The target is FliT from Shewanella, a flagellar chaperone for the filament cap protein FliD. The site is mostly helical, with a nonpolar patch around two leucines, bordered by glutamines and glutamates.

Target sequence: MHHSQINTQNVVSTLDSLNEQMNEIIRQVTTLSIDNENIDFLVLKLQEFVGQRQLLLEALVADEQFVDRDYLQLQFSLTQACTEKANVFLLDRQALLHAGSNSQRHINVYKSIDANR

Starting nanobody: EVQLVESGGGLVQAGGSLRLSCAASGRTLSSYAIGWFRQAPGKERTFVARIIIIVDATYYADSVKGRFTISRDNAKNTVYLQMNSLKPEDTAIYYCAARHYDFFFRSKTYWGQGTQVTVSS

Modelled complex:
């Protein structure tokens, strides 16, 4: 049995901060040109935030004193929605950069991101 | 990718202390859970301690709670395991592990080479 040492308030506030930062990245990605150099950095940051959120959610689940299951389910749903949008964008950007001249994929990525609002 | 190198193992008498180090290279540890595992001869690898770097959350196996302390030094990109009040049953190869989740919720674990700790009576 694992004994955890966790400040639940710090974990929740960190999760909320990550949510805000991820939302801002999603907004920036949807407004930049698909070939903008900053997009790769933003996607890497988004991937980092998703990973950090997952570790924190694991910590809350393992904490016997944390009983707000609805909060946990909400956080998991937010992670899934965010990563689904970013995954579609990332795969289509990779395919676009590899293909060189396939501008139709460029358009489809933006349509996919908008469809998930 | 992250690479991990353990150090600090050795022979120590029961009741003594050792500090293990796990130096990471390739990536900073902020997105990782870093842990220590140990494997005694003929036994399976078991959990010892873990730290989630971004929030300094620490976890310990019941068998080491109160005797072992996991900590970090961000400037050196290193995690430590301070082992006090050592017992012969703490004898094992100690492995450092770094775990993270990718974008698709798949976990990936990177292991160090291990360092031997031997506690004599």
């Amino acid at each position: 049995m694992h004994h955890s040492q966790i400040n639940t308030q710090n974990v929740v506030s960190t999760l909320d901060s990550l949510n805000e930062q991820m939302n801002e990245i999603i907004r920036q990605v949807t407004t930049l040109s698909i070939d903008n150099e900053n997009i790769d950095f933003l996607v890497l940051k988004l991937q980092e935030f998703v990973g950090q959120r997952q570790l924190l959610l694991e910590a809350l689940v393992a904490d016997e004193q944390f009983v707000d299951r609805d909060y946990l389910q909400l956080q998991f749903s937010l992670t899934q929605a965010c990563t689904e949008k970013a995954n579609v964008f990332l795969l289509d950007r990779q395919a676009l950069l590899h293909a060189g001249s396939n501008s139709q994929r460029h358009i489809n990525v933006y349509k996919s991101i908008d469809a998930n609002r | 990718e992250v690479q991990l190198v353990e150090s600090g193992g050795g022979l120590v008498q029961a009741g003594g202390s050792l500090r293990l180090s796990c130096a990471a290279s390739g990536r900073t540890l902020s997105s990782y859970a870093i842990g220590w595992f140990r494997q005694a001869p003929g036994k399976e690898r078991t959990f010892v301690a873990r730290i989630i770097i971004i929030v300094d959350a620490t976890y310990y196996a019941d068998s080491v709670k109160g005797r072992f302390t996991i900590s970090r030094d961000n400037a050196k990109n290193t995690v430590y395991l301070q082992m006090n009040s050592l017992k012969p049953e703490d004898t094992a190869i100690y492995y450092c592990a770094a775990r993270h989740y990718d974008f698709f919720f798949r976990s990936k674990t990177y292991w160090g080479q291990g360092t031997q700790v031997t506690v004599s009576s």

Residues are numbered sequentially along each chain, without an antibody numbering scheme. All structures and outcomes here are computed, so they are plausible predictions that no experiment has verified. Each candidate carries substitutions in the binder and is compared with the incumbent, the best design so far.

## Candidate 1

The binder with Y101T/F104Q is predicted to match the incumbent, which stays. In CDR3, Tyr101 lies against target Gln54, Leu55 and Glu58 and hydrogen-bonds to the glutamate; threonine reaches only Gln54. Gln104 gives up a marginal contact with target Asn87. New contacts from binder Ser30 and Ser31 may compensate.

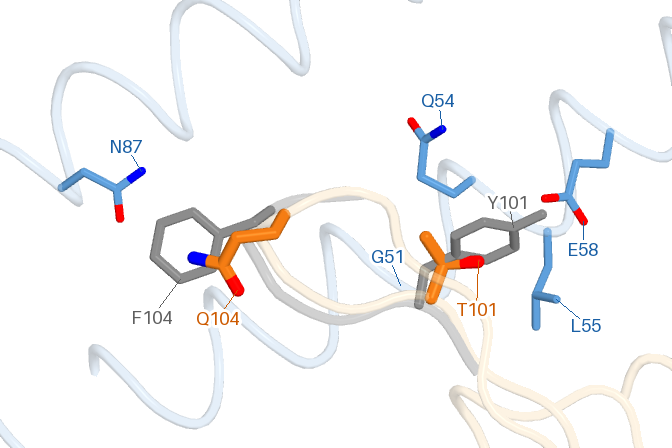
Y101T/F104Q near target Gln54, Leu55, Glu58 and Asn87, with old side chains gray, new ones orange and target residues blue. Here and below, any dashes link polar atoms that lie close in one sampled model; the text follows the consensus of the predictions, so the two can differ.

## Candidate 2

If S30H/A57D is introduced, the predicted verdict is impairment. Ser30 in CDR1 only brushes target Glu48 and Gln52, and Ala57 in CDR2 has no stable partner. The candidate cannot be placed reliably on the target, and these sparse contacts do not explain why.

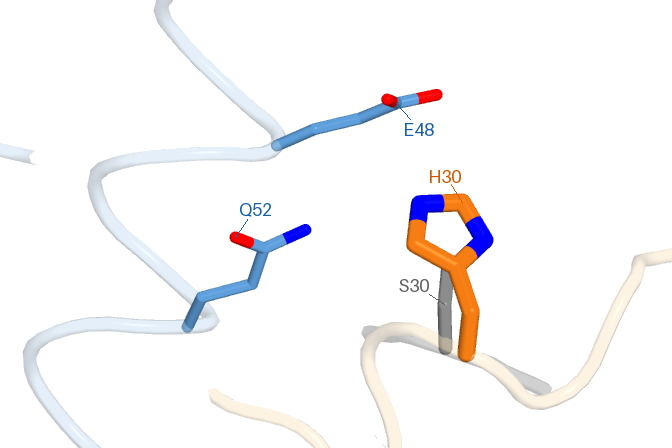
S30H beside target Glu48 and Gln52.

## Candidate 3

S31Y/I54Y on the target: probable impairment, with no dependable binding pose. Binder Ser31 hydrogen-bonds to target Gln52, while Ile54 in CDR2 nestles against target Thr14, Gln52 and Leu56. Either aromatic ring may be too bulky here.

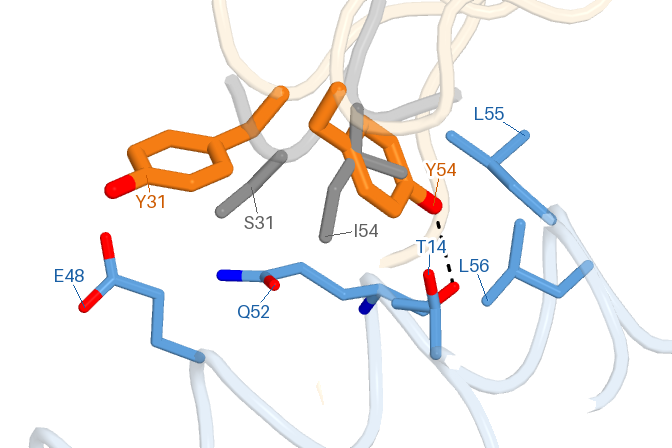
S31Y/I54Y near target Thr14, Glu48, Gln52 and Leu56.

## Candidate 4

The short version for V55Y/Y59M: likely worse binding. In CDR2, Val55 rests against target Thr14 and Leu56, whereas Tyr59 mainly skims the target's N-terminus. The modelled placement becomes uncertain, perhaps because tyrosine overfills the valine's space.

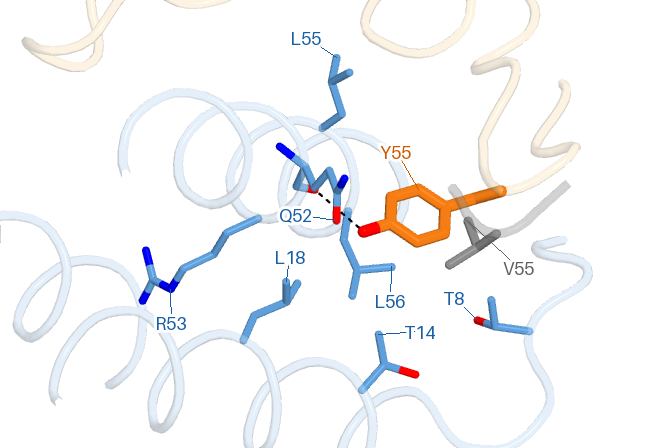
V55Y near target Thr14, Leu18 and Leu56.

## Candidate 5

The binder with I54N/R99V is predicted to underperform the incumbent badly, with no reliable pose. Asparagine puts a polar amide where isoleucine covers target Thr14 and Leu56. Valine cannot form the salt bridge from CDR3 Arg99 to target Glu58. The two effects cannot be separated here.

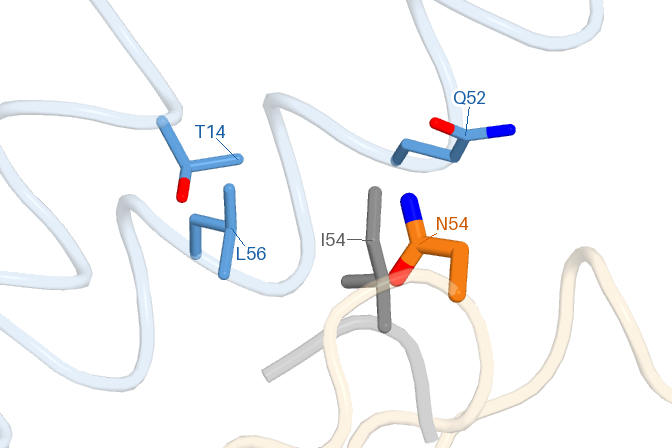
I54N beside target Thr14, Gln52 and Leu56.

## Candidate 6

If D56S/Y101N is introduced, the predicted verdict is severe impairment, and the complex is poorly defined. Asp56 in CDR2 has no steady partner, so suspicion falls on losing the Tyr101 ring over target Leu55. Yet threonine is tolerated there in candidate 1, so ring loss alone is an incomplete explanation.

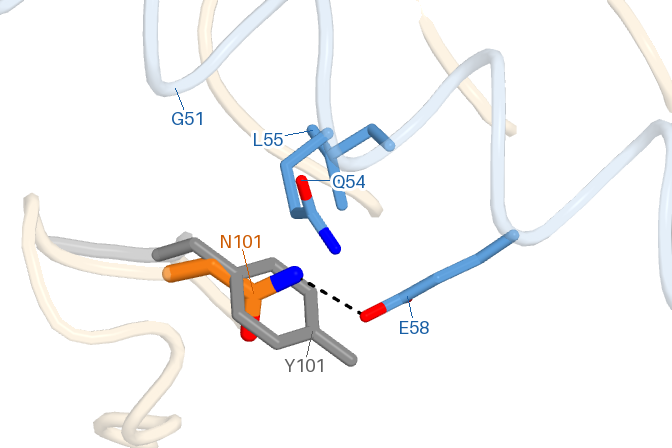
Y101N near target Gln54, Leu55 and Glu58.

## Candidate 7

I54T/F104A on the target: probable severe impairment, without a trustworthy pose. Threonine keeps isoleucine's branching but offers less nonpolar surface to target Leu56. Binder Phe104 only grazes target Asn87, making position 54 the likelier cause.

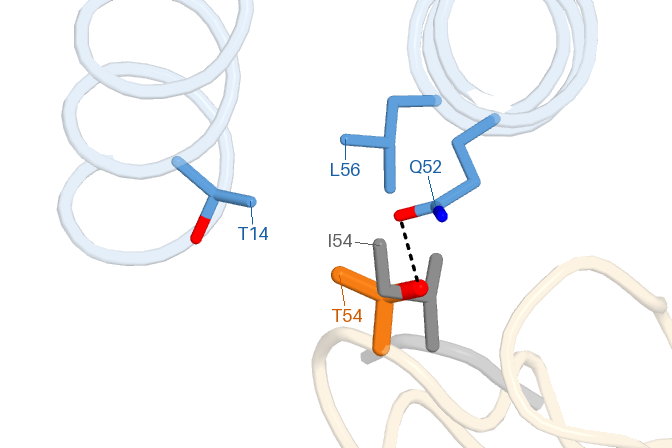
I54T beside target Thr14, Gln52 and Leu56.

## Candidate 8

The short version for D102L/F103L: likely worse binding. In CDR3, Asp102 hardly reaches target Val50, while Phe103 lies among target Leu46, Gln47, Val50, Thr83 and Ala86. The pair removes a charge and shrinks a hydrophobic side chain, but with no reliable pose, neither change can be singled out.

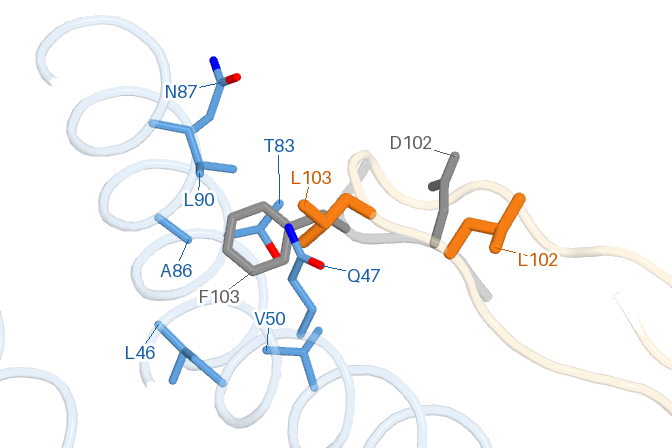
D102L/F103L near target Leu46, Gln47, Val50 and Thr83.

## Candidate 9

The binder with Y59N/D102W is expected to fall far short of the incumbent, and its placement is uncertain. Both original residues touch the target only lightly, so contacts explain little. Asp102 might support the loop's shape or suit an exposed position better than a hydrophobic residue does.

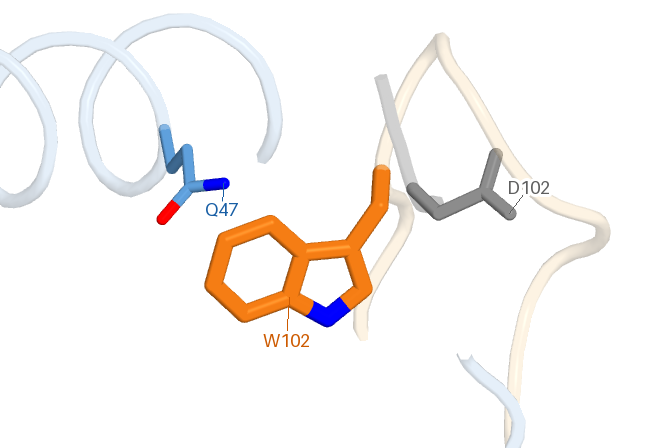
D102W near target Gln47.

## Candidate 10

If F103L/F105L is introduced, the predicted verdict is improvement, and this becomes the incumbent. Leu103 keeps contact with target Leu46, Gln47 and Val50, and its backbone gains a hydrogen bond to target Asn87. Leu105 stays against target Gln54 and trades Thr79 for Thr83.

The smaller side chains may let the binder settle differently: its Ser30 backbone now bonds to target Gln52, Ser31 meets target Glu48, and Val55 reaches target Val11. F103L also appears in candidate 8, so its companion substitution evidently matters.

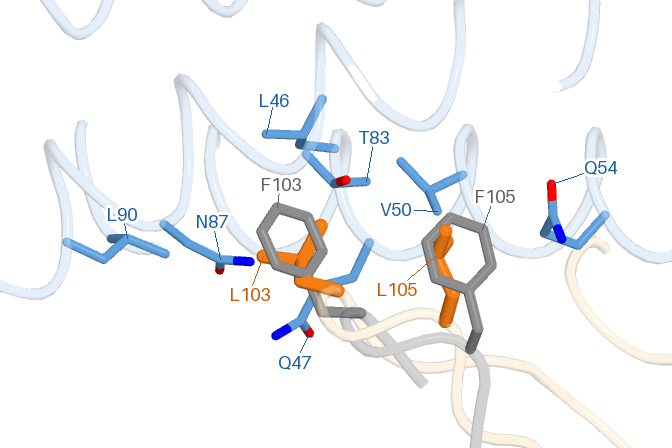
F103L/F105L near target Leu46, Val50, Gln54, Thr83 and Asn87.

## Candidate 11

S30G/L103Y on the target: probable impairment. Gly30 preserves the backbone bond to target Gln52. Tyr103 hydrogen-bonds to the backbone of target Thr83 but loses Leu46, Val50 and the bond to Asn87. The new polar contact seems a poor exchange for that hydrophobic fit.

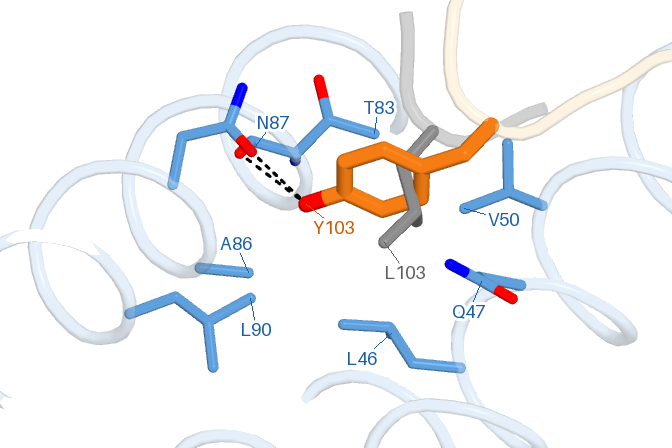
L103Y near target Leu46, Val50, Thr83 and Asn87.

## Candidate 12

The short version for R99E/H100T: likely better binding, and both substitutions are carried forward. Glu99 abandons the salt bridge to target Glu58 and only brushes target Leu55; Thr100 grazes target Gly51, where histidine has no stable contact. Binder Leu105 gains target Thr79, but Leu103 loses its bond to Asn87. The contacts do not explain the gain, although they show that the Arg99 bridge is dispensable in this setting.

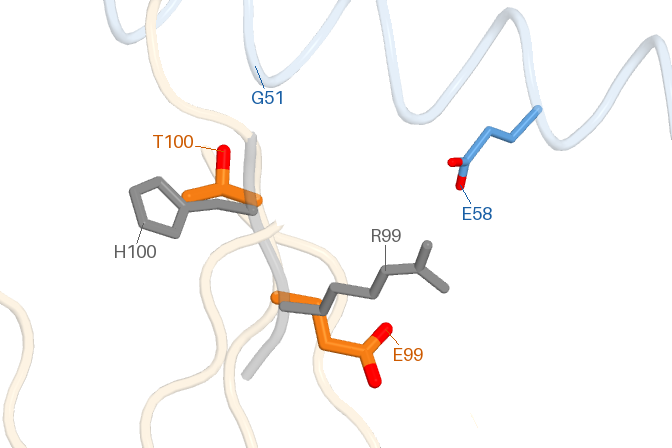
R99E/H100T near target Gly51 and Glu58.

## Candidate 13

The binder with A33Y/V55S is predicted to underperform the incumbent by a wide margin, with no dependable pose. Ala33 in CDR1 sits against target Leu55, where tyrosine may not fit. Serine withdraws the nonpolar surface that valine presents to target Val11, Thr14 and Leu56. Either could be responsible.

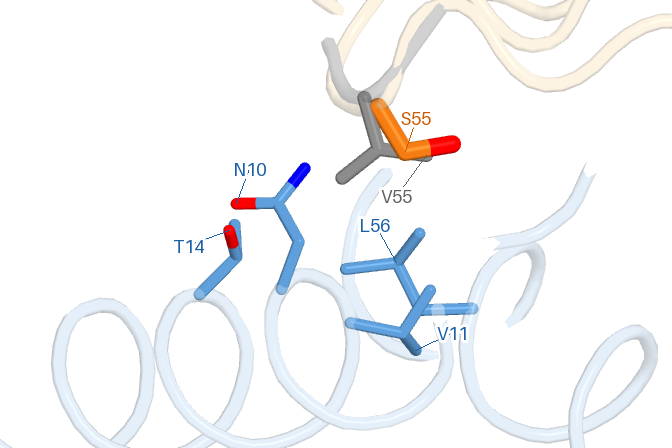
V55S, laid onto the earlier design's pose, near target Val11, Thr14 and Leu56.

## Candidate 14

If L29I/S107K is introduced, the predicted verdict is improvement, giving a new incumbent. Position 29 in CDR1 has no steady target contact before or after. In CDR3, lysine replaces an unengaged serine and forms a salt bridge with target Glu58, while binder Leu103 regains its bond to Asn87. The charge pairing is a plausible explanation, though an indirect contribution from Ile29 remains possible.

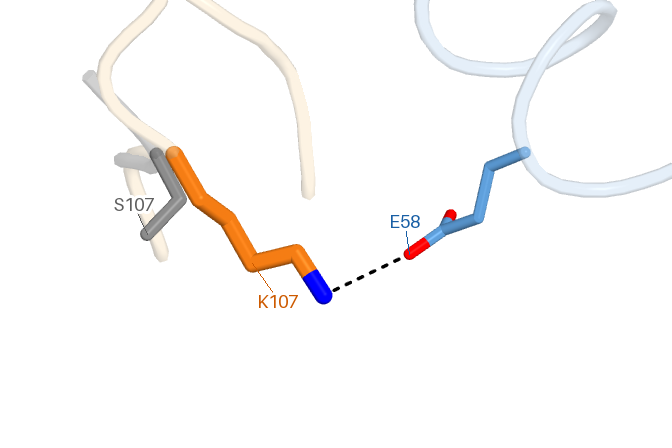
S107K beside target Glu58.

## Candidate 15

Y59L/L103Q on the target: probable impairment. Leu59 loses the tyrosine's contact with target Ser4. Gln103 makes backbone hydrogen bonds with target Thr83 and Asn87 but leaves Leu46, Gln47 and Val50, which presumably suit a nonpolar partner. Binder Arg50 and Tyr101 also lose their polar links to target Glu58.

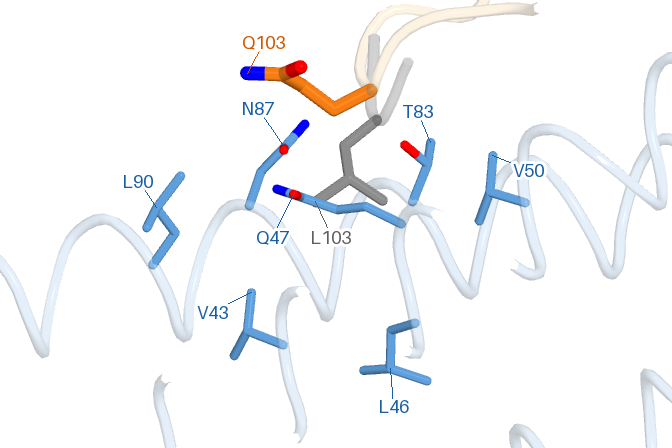
L103Q near target Leu46, Val50, Thr83 and Asn87.

## Candidate 16

The short version for S31D/Y32W: likely much worse binding. Asp31 hydrogen-bonds to target Gln52 but brings a negative charge close to target Glu48, which serine contacts without repulsion. Trp32, like the tyrosine, only skims target Leu55, and binder Ser30 loses its backbone bond. Charge repulsion is a reasonable suspect, though tryptophan's bulk may contribute.

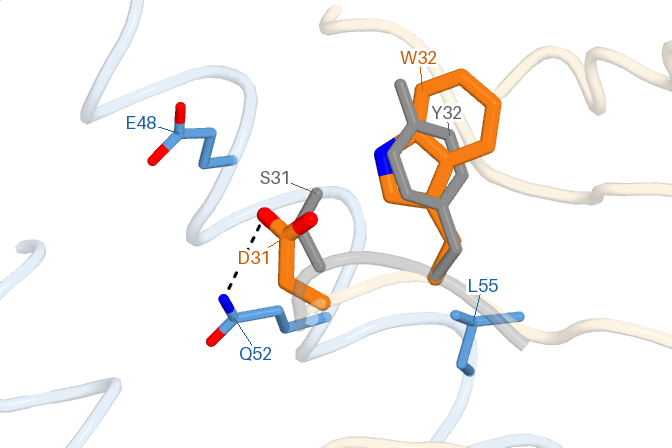
S31D/Y32W near target Glu48, Gln52 and Leu55.

## Candidate 17

The binder with Y101N/L105K is expected to trail the incumbent badly and has no reliable placement. Asparagine removes the ring lying over target Gln54 and Leu55, with its hydroxyl for Glu58. Lysine adds a charge where leucine meets target Gln54. Y101N recurs from candidate 6, strengthening the case against it without isolating it.

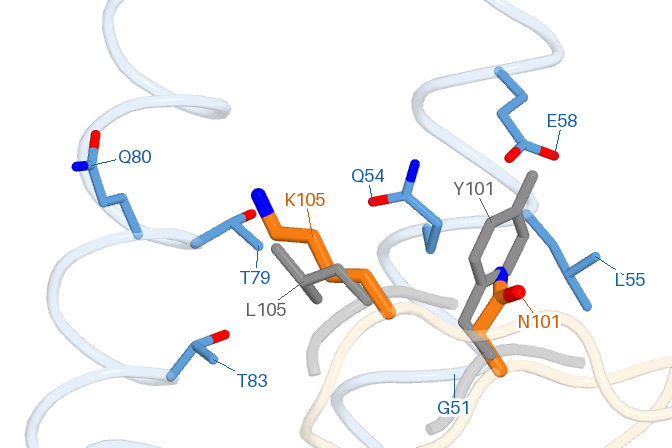
Y101N/L105K near target Gln54, Leu55, Glu58 and Thr83.

## Candidate 18

If L103P/L105G is introduced, the predicted verdict is severe impairment. Pro103 retains only target Gln47, losing Leu46, Val50 and the backbone bond to Asn87. Gly105 has no side chain to offer target Gln54. Besides removing hydrophobic surface, proline and glycine may alter the shape of CDR3.

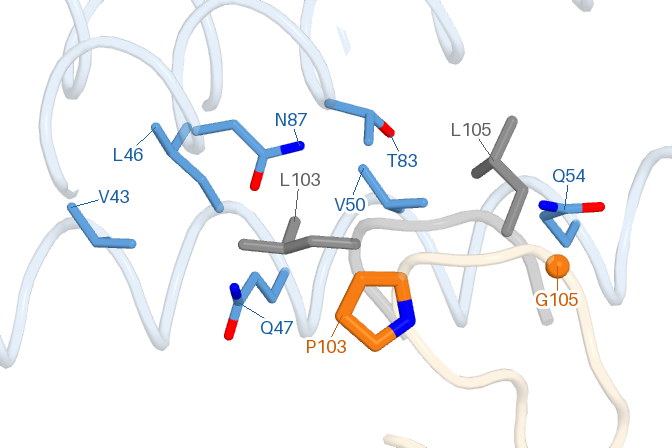
L103P/L105G near target Leu46, Gln47, Val50 and Gln54.

## Candidate 19

I54L/Y101L on the target: probable severe impairment. Leu54 keeps target Thr14, Leu18 and Gln52 but loses Leu56. Leu101 still covers target Gln54 and Leu55 but cannot hydrogen-bond to Glu58, and binder Leu103 loses Leu46 and its bond to Asn87. Hydrophobicity alone seems insufficient, with side-chain shape probably mattering too.

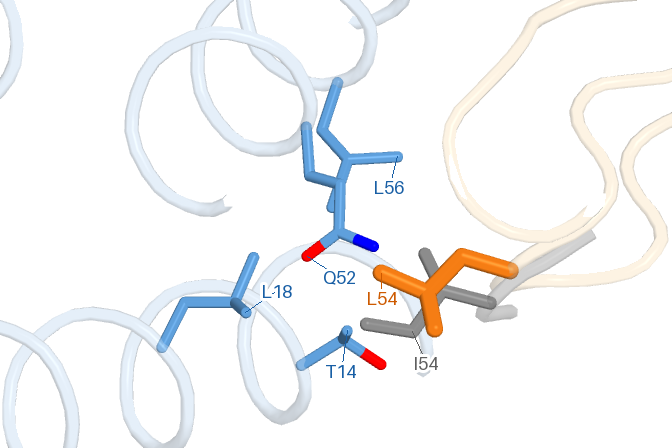
I54L beside target Thr14, Leu18, Gln52 and Leu56.

## What the target favors

The best design is candidate 14, which carries L29I/R99E/H100T/F103L/F105L/S107K. It is predicted to bind far better than the starting nanobody, with a confidently modelled interface.

Final sequence: EVQLVESGGGLVQAGGSLRLSCAASGRTISSYAIGWFRQAPGKERTFVARIIIIVDATYYADSVKGRFTISRDNAKNTVYLQMNSLKPEDTAIYYCAAETYDLFLRKKTYWGQGTQVTVSS

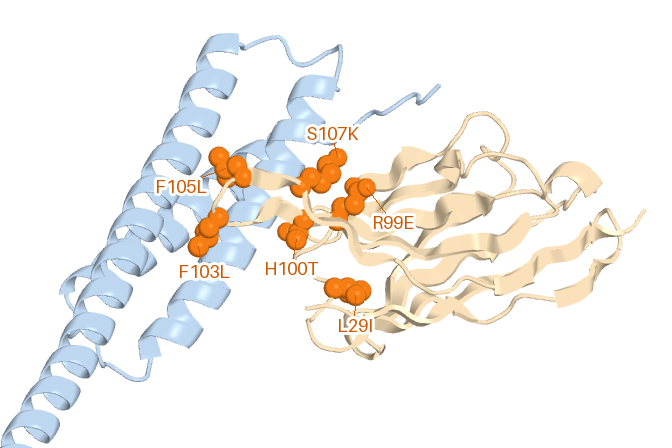
The final complex, with the target pale blue, the binder pale orange and side chains that differ from the start as orange spheres.

The predictions favor compact hydrophobic side chains at two patches. Binder Ile54 and Val55 together cover target Val11, Thr14, Leu18 and Leu56, and every candidate altering either fares worse. In CDR3, Leu103 fits target Leu46, Gln47 and Val50 while its backbone bonds to Asn87, and Leu105 rests against target Gln54.

Between these patches, binder Ala33 and Tyr101 cover target Leu55. Target Glu58 favors positive charges and hydrogen-bond donors, supplied by binder Arg50, Lys107 and Tyr101. Near target Glu48 and Gln52, small neutral serines at binder positions 30 and 31 are favored.

The predictions argue against negative charge near target Glu48, bulky or polar replacements at binder positions 54 and 55, asparagine at 101, hydrophobic residues at 102, and trading Leu103's packing for polar contacts. Because every candidate combines substitutions, these preferences remain inferences about the individual positions.